Substitutions in a nanobody designed against acylphosphatase

The target is acylphosphatase: MNSIRVKLSVRGQVQGVGFRYFTRRTAEALCLTGWVRNCADGSVEAVLEGPEEAVSAALDDLRQGPAGGHVDALHCEKEPYRGEFDGFEVRF

The starting nanobody, numbered sequentially and not by an antibody scheme, is: QLQLVESGGGLVQAGGSMRLSCAASRNIITYTLGWHRQAPGKQRELVAKISLFNAYYADSVKGRFTISRDNTKNTVYLQMNSLKVEDTAVYYCAARLSGSENLYWGQGTQVTVSS

All structures and outcomes here are computed predictions, untested by experiment.

What does L97R+S98L, in the binder's CDR3, do to the starting design, our first reference?

Result: The mutant ranks far worse. In the reference, L97 only grazes target E53, while S98 lies against target S56 and A57 and hydrogen bonds to D60. Leucine cannot make that bond, but the mutant has no reliably predicted placement on the target, and neither substitution can be blamed alone.

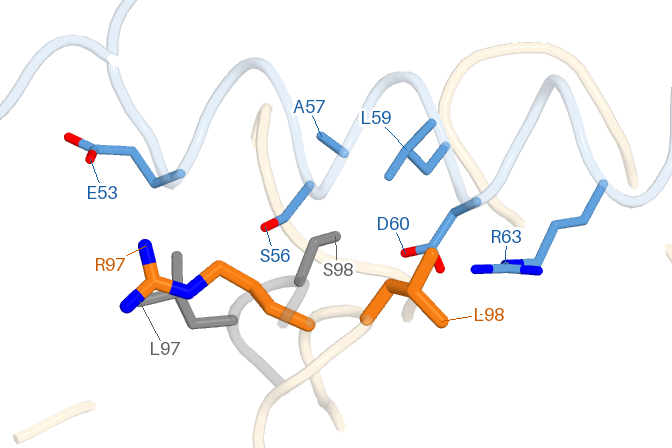
L97R+S98L near target E53, S56, A57 and D60, with old side chains in gray, new ones in orange and target residues in blue. These views use one predicted model apiece and draw its polar contacts as dashes; a bond that most other predictions lack is treated as absent in the text.

How does the binder fare with S51H in CDR2?

Result: This substitution is predicted to be very harmful. The small hydroxyl of S51 hydrogen bonds to target D61, and with histidine no convincing complex emerges. The ring may be too bulky for a position so close to the target's helix.

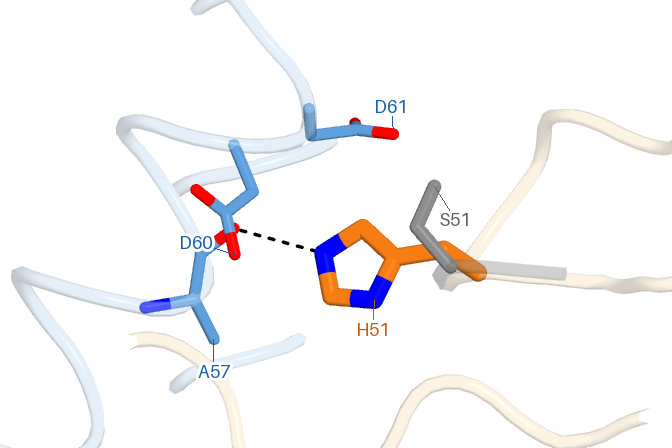
S51H beside target A57, D60 and D61.

What happens when F53Y adds a hydroxyl to a ring in CDR2?

Result: The ranking hardly moves, and the reference stays. Binder F53 rests against target F22, R25, T26, A29 and D61, and its backbone hydrogen bonds to D61. Tyrosine keeps all of this except the A29 contact. Elsewhere, the salt bridge from binder R96 to target D60 disappears, with no evident net cost.

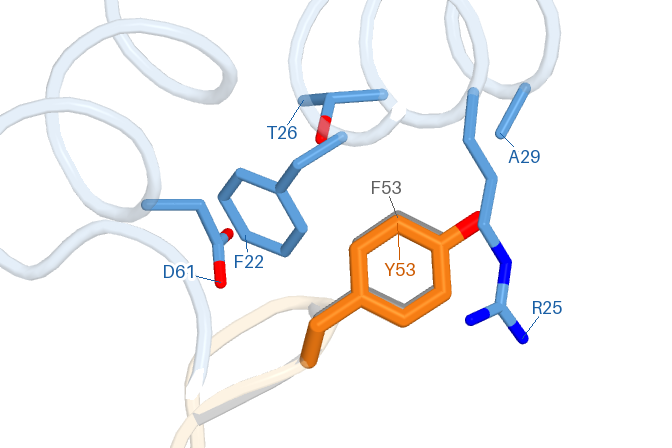
F53Y among target F22, R25, T26, A29 and D61.

And what if F53N puts a small amide at the same position?

Result: The mutant ranks much worse and cannot be placed on the target with confidence. Asparagine is shorter and more polar than phenylalanine or tyrosine, so it probably cannot cover the helical surface around target R25 and T26 as either ring does.

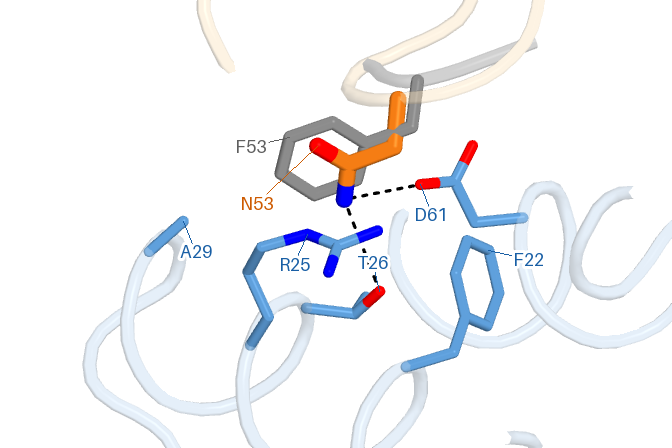
F53N with target F22, R25, T26, A29 and D61.

How does N54V+Y56K, also in CDR2, compare with the reference?

Result: It ranks better and becomes the new reference. Binder N54 hydrogen bonds to target D61 through both side chain and backbone, and touches Q64. Valine gives up those bonds and sits against target F22 and Q64, while binder F53 loses its packing against F22 and D61. Binder Y56 has no lasting target contact, and K56 only brushes Q64. A nonpolar neighbor may suit the ring of F22, but the substitutions arrive together, so the credit cannot be assigned.

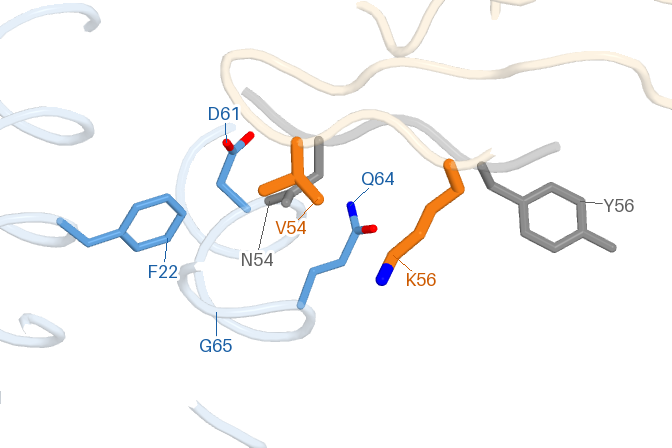
N54V+Y56K near target F22, D61, Q64 and G65.

With N54V+Y56K carried forward, what is the effect of F53E?

Result: The prediction is much worse. In this reference, F53 covers target R25, T26 and A29 and keeps its backbone bond to D61, whereas the mutant finds no dependable binding position. Glutamate might seem a partner for R25, but it removes the ring and brings negative charge near D61, and either could explain the drop.

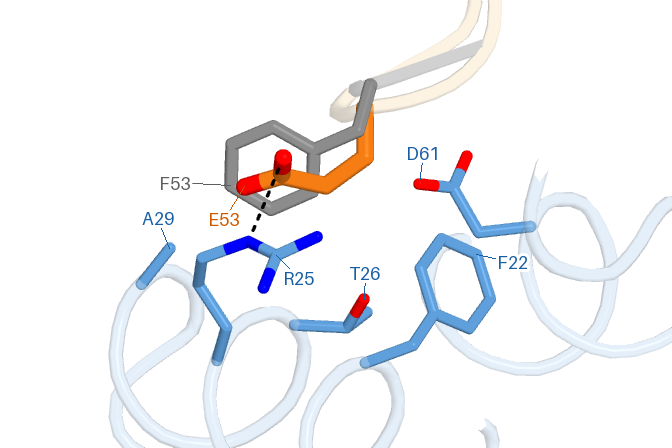
F53E alongside target F22, R25, T26, A29 and D61.

What about L52F, which exchanges one hydrophobic CDR2 side chain for another?

Result: This mutant ranks far worse. Like leucine, F52 contacts target L30 and bonds to D61 through its backbone, and it also reaches A29. Binder V54 and K56 gain packing against target D61 and Q64 respectively, but binder I29 comes away from target L30, and binder L97 from E53. The larger ring may shift the nanobody, tightening CDR2 at the expense of the other loops.

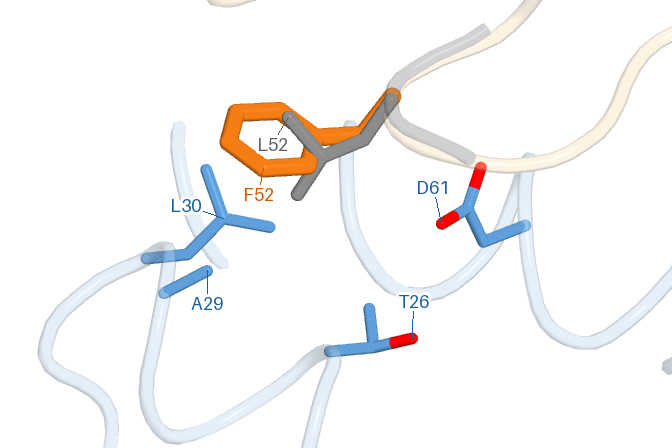
L52F next to target T26, A29, L30 and D61.

What follows when neighboring CDR2 residues change together in S51Y+L52S?

Result: The pair is predicted to be very harmful, and no trustworthy arrangement of the complex is found. It removes both the serine that bonds to target D61 and the leucine that meets target L30. Crowding at 51 would agree with S51H, though lost hydrophobic contact at 52 could matter as much.

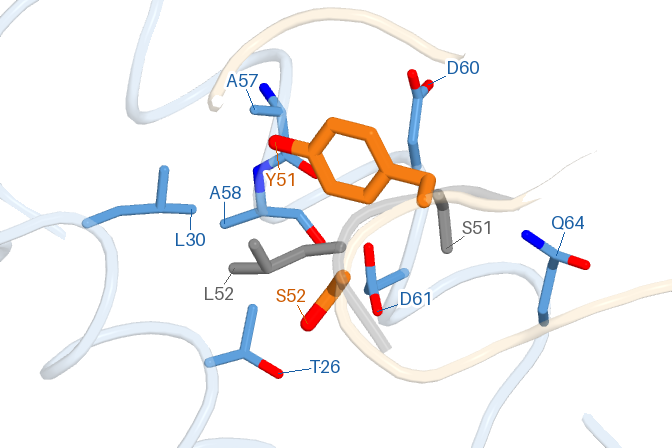
S51Y+L52S laid onto the earlier design's pose, near target T26, L30, D60, D61 and Q64.

Does lengthening a CDR2 side chain with V54L change the ranking?

Result: Yes, it ranks worse. Leucine keeps valine's contacts with target F22 and Q64 and adds D61. Binder F53 also regains target F22, and binder K56 settles against Q64. These gains do not explain the decline, but they show that more contact need not mean a better design.

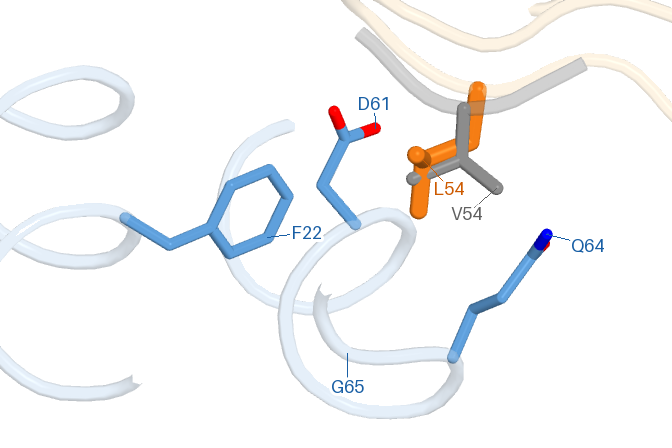
V54L among target F22, D61, Q64 and G65.

Turning to CDR1, how does I29Y fare?

Result: It ranks far worse than the reference. Binder I29 nestles against target L30, whereas tyrosine only skims L30 and A57. Binder K56 gains contact with target Q64, but the rigid ring appears to be a poor replacement for the fit between two aliphatic side chains.

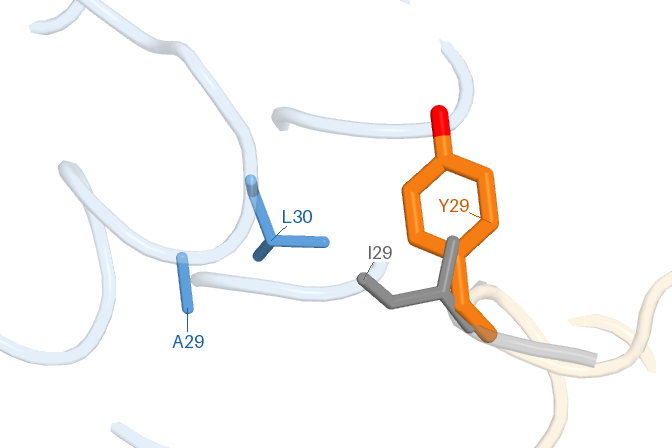
I29Y beside target A29 and L30.

What does I29R do at that same position?

Result: Arginine is predicted to be harmful, though less so than tyrosine. It preserves isoleucine's contact with target L30, perhaps through its flexible hydrocarbon stem, which may account for the smaller penalty. Its charge may still be unwelcome beside a leucine.

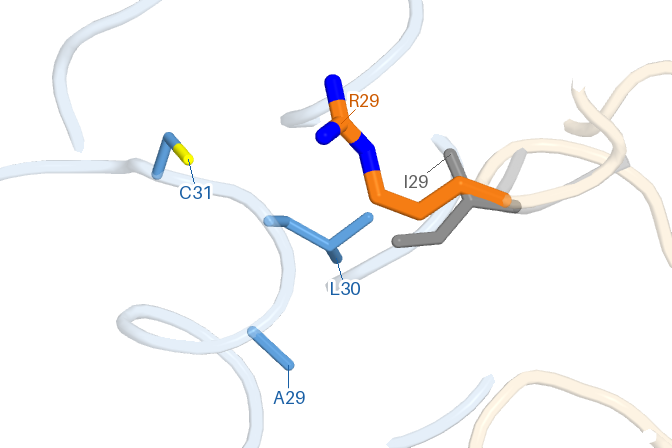
I29R near target A29, L30 and C31.

How does V54T+R96H, spanning CDR2 and CDR3, compare?

Result: The mutant ranks much worse. Threonine retains valine's contacts with target F22 and Q64 and adds hydrogen bonding to D61, while binder K56 comes to rest on Q64. H96 loses arginine's salt bridge to target D60 and makes no stable contact in its place. That loss is a tempting explanation, but F53Y loses the same bridge harmlessly, so the cause remains unresolved.

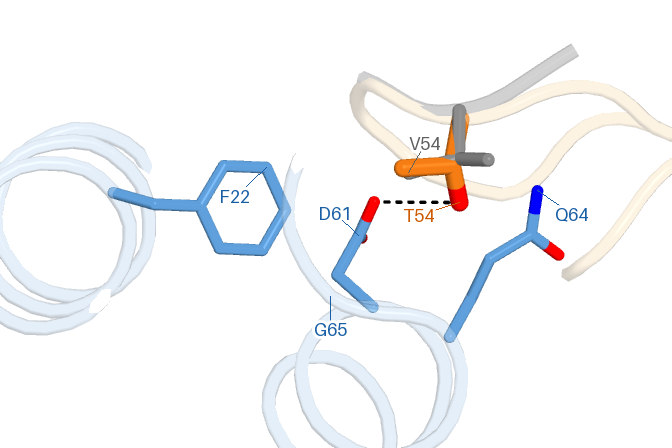
The V54T substitution with target F22, D61, Q64 and G65.

What comes of changing CDR1 and CDR2 together with T32P+L52F?

Result: The ranking is far worse, and the mutant's position on the target is uncertain. In the reference, T32 hydrogen bonds to target D60 and L52 lies against target L30. Proline removes the hydroxyl and constrains the backbone, but L52F is very harmful by itself, so proline's share is unknown.

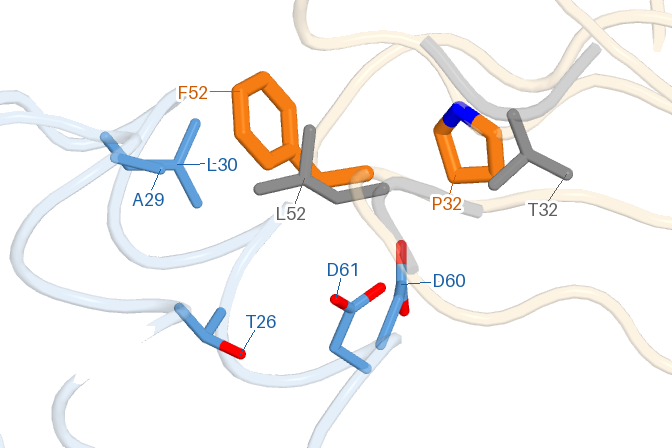
T32P+L52F near target T26, A29, L30, D60 and D61.

What happens when K56N puts a shorter, neutral side chain in CDR2?

Result: The substitution is predicted to be helpful, and this mutant becomes the reference. Where lysine only brushes target Q64, asparagine hydrogen bonds to it. Amides can both donate and accept hydrogen bonds, which makes asparagine a natural partner for glutamine, and this pairing is the likely source of the gain.

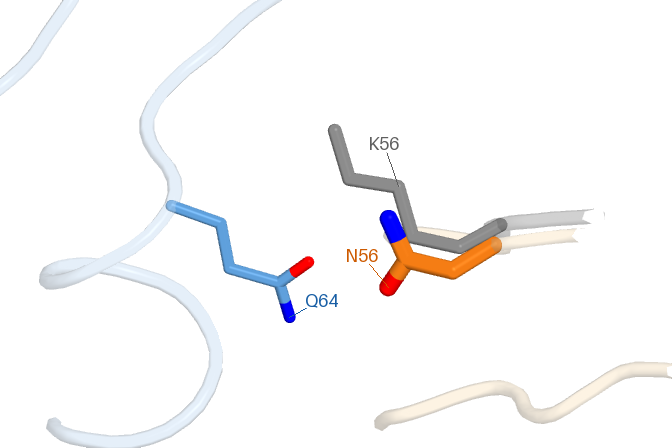
K56N beside target Q64.

Starting from this reference, what is the effect of N56P?

Result: The mutant ranks far worse. Proline cannot reproduce asparagine's hydrogen bond and scarcely reaches target Q64. A bond from binder S51 to Q64, present in the reference, also goes, although binder V54 gains contact with target D61. Since lysine also lacks asparagine's bond, the size of the drop may partly reflect proline distorting CDR2.

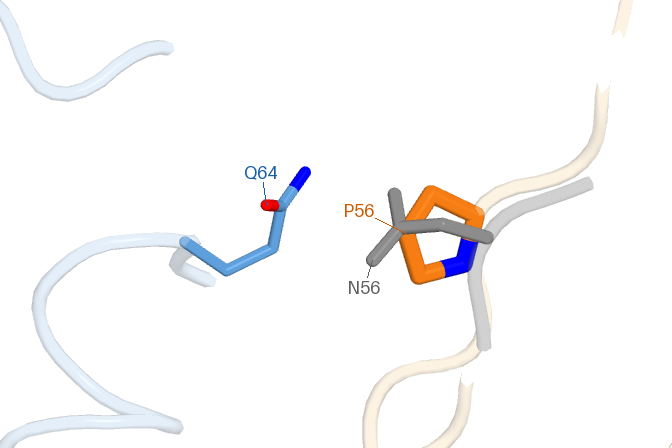
N56P next to target Q64.

How does the binder respond to F53Y+S98V, in CDR2 and CDR3?

Result: This pair is predicted to be very harmful. Y53 keeps phenylalanine's contacts with target R25, T26 and A29 and the backbone bond to D61. V98 still lies against target S56 and A57, but merely touches D60 where serine hydrogen bonds to it, and binder R96 loses its salt bridge to D60. Leaving that carboxylate beside a nonpolar group may be costly. Suspicion falls on S98V, although F53Y alone is known to be harmless only in the starting design.

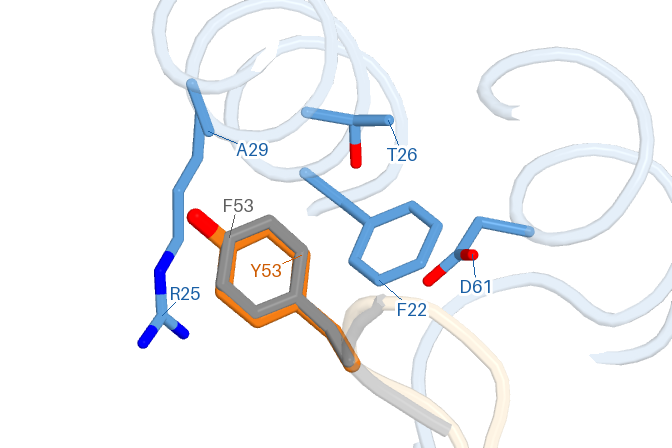
The F53Y substitution with target F22, R25, T26, A29 and D61.

What does T32I, replacing a polar CDR1 residue with a nonpolar one, do?

Result: It ranks about the same, and the reference is kept. Isoleucine leans against target D60 in place of threonine's hydrogen bond, and the salt bridge from binder R96 to D60 is lost. The new packing may compensate, or these polar contacts may matter little while binder S98 still bonds to D60.

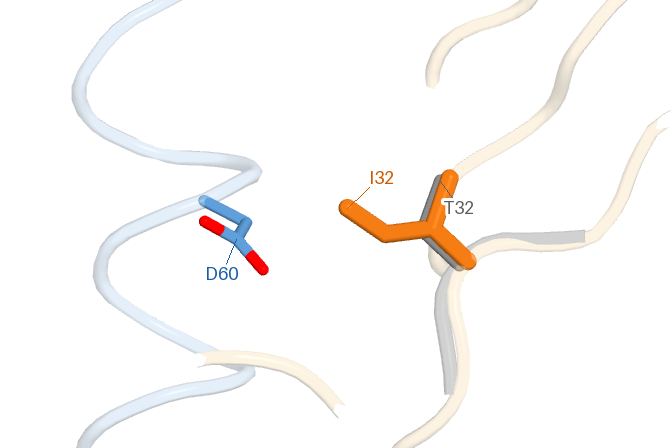
T32I beside target D60.

The best design overall carries N54V+Y56N and ranks better than the start: QLQLVESGGGLVQAGGSMRLSCAASRNIITYTLGWHRQAPGKQRELVAKISLFVANYADSVKGRFTISRDNTKNTVYLQMNSLKVEDTAVYYCAARLSGSENLYWGQGTQVTVSS

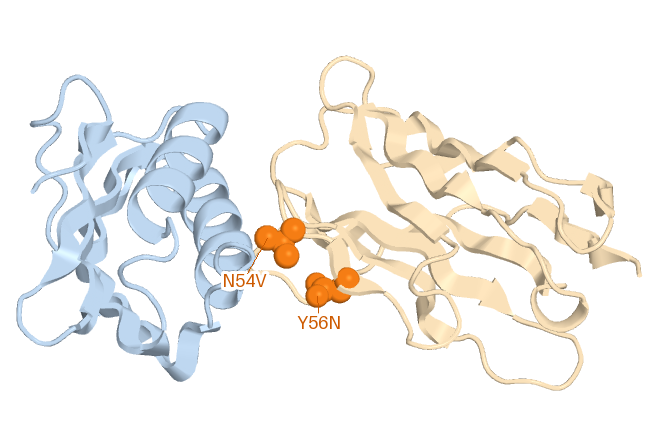
The whole final complex, with the target in pale blue, the binder in pale orange and the side chains that differ from the start as orange spheres.

The predictions favor a binder that covers the target's helical surface from F22 to L30 with nonpolar side chains and offers polar partners to D60, D61 and Q64. CDR2 carries much of this interface. It does best with a small serine at 51 bonding to D61 and Q64, leucine at 52 against L30, an aromatic ring at 53 across R25, T26 and A29, a compact valine at 54 against F22 and Q64, and asparagine at 56 bonding to Q64. The backbone at binder positions 52 and 53 also bonds to D61.

In the other loops, the predictions favor isoleucine at 29 against target L30 and, less certainly, serine at 98 bonding to D60. Binder T30 contacts target E53 and A57 but is never varied. Position 32 accepts threonine or isoleucine, and although the salt bridge from binder R96 can be lost harmlessly, nothing here supports replacing the arginine. The changes to avoid are extra bulk at binder positions 51, 52 and 54, a small polar or acidic residue at 53, tyrosine or arginine at 29, and proline at 56.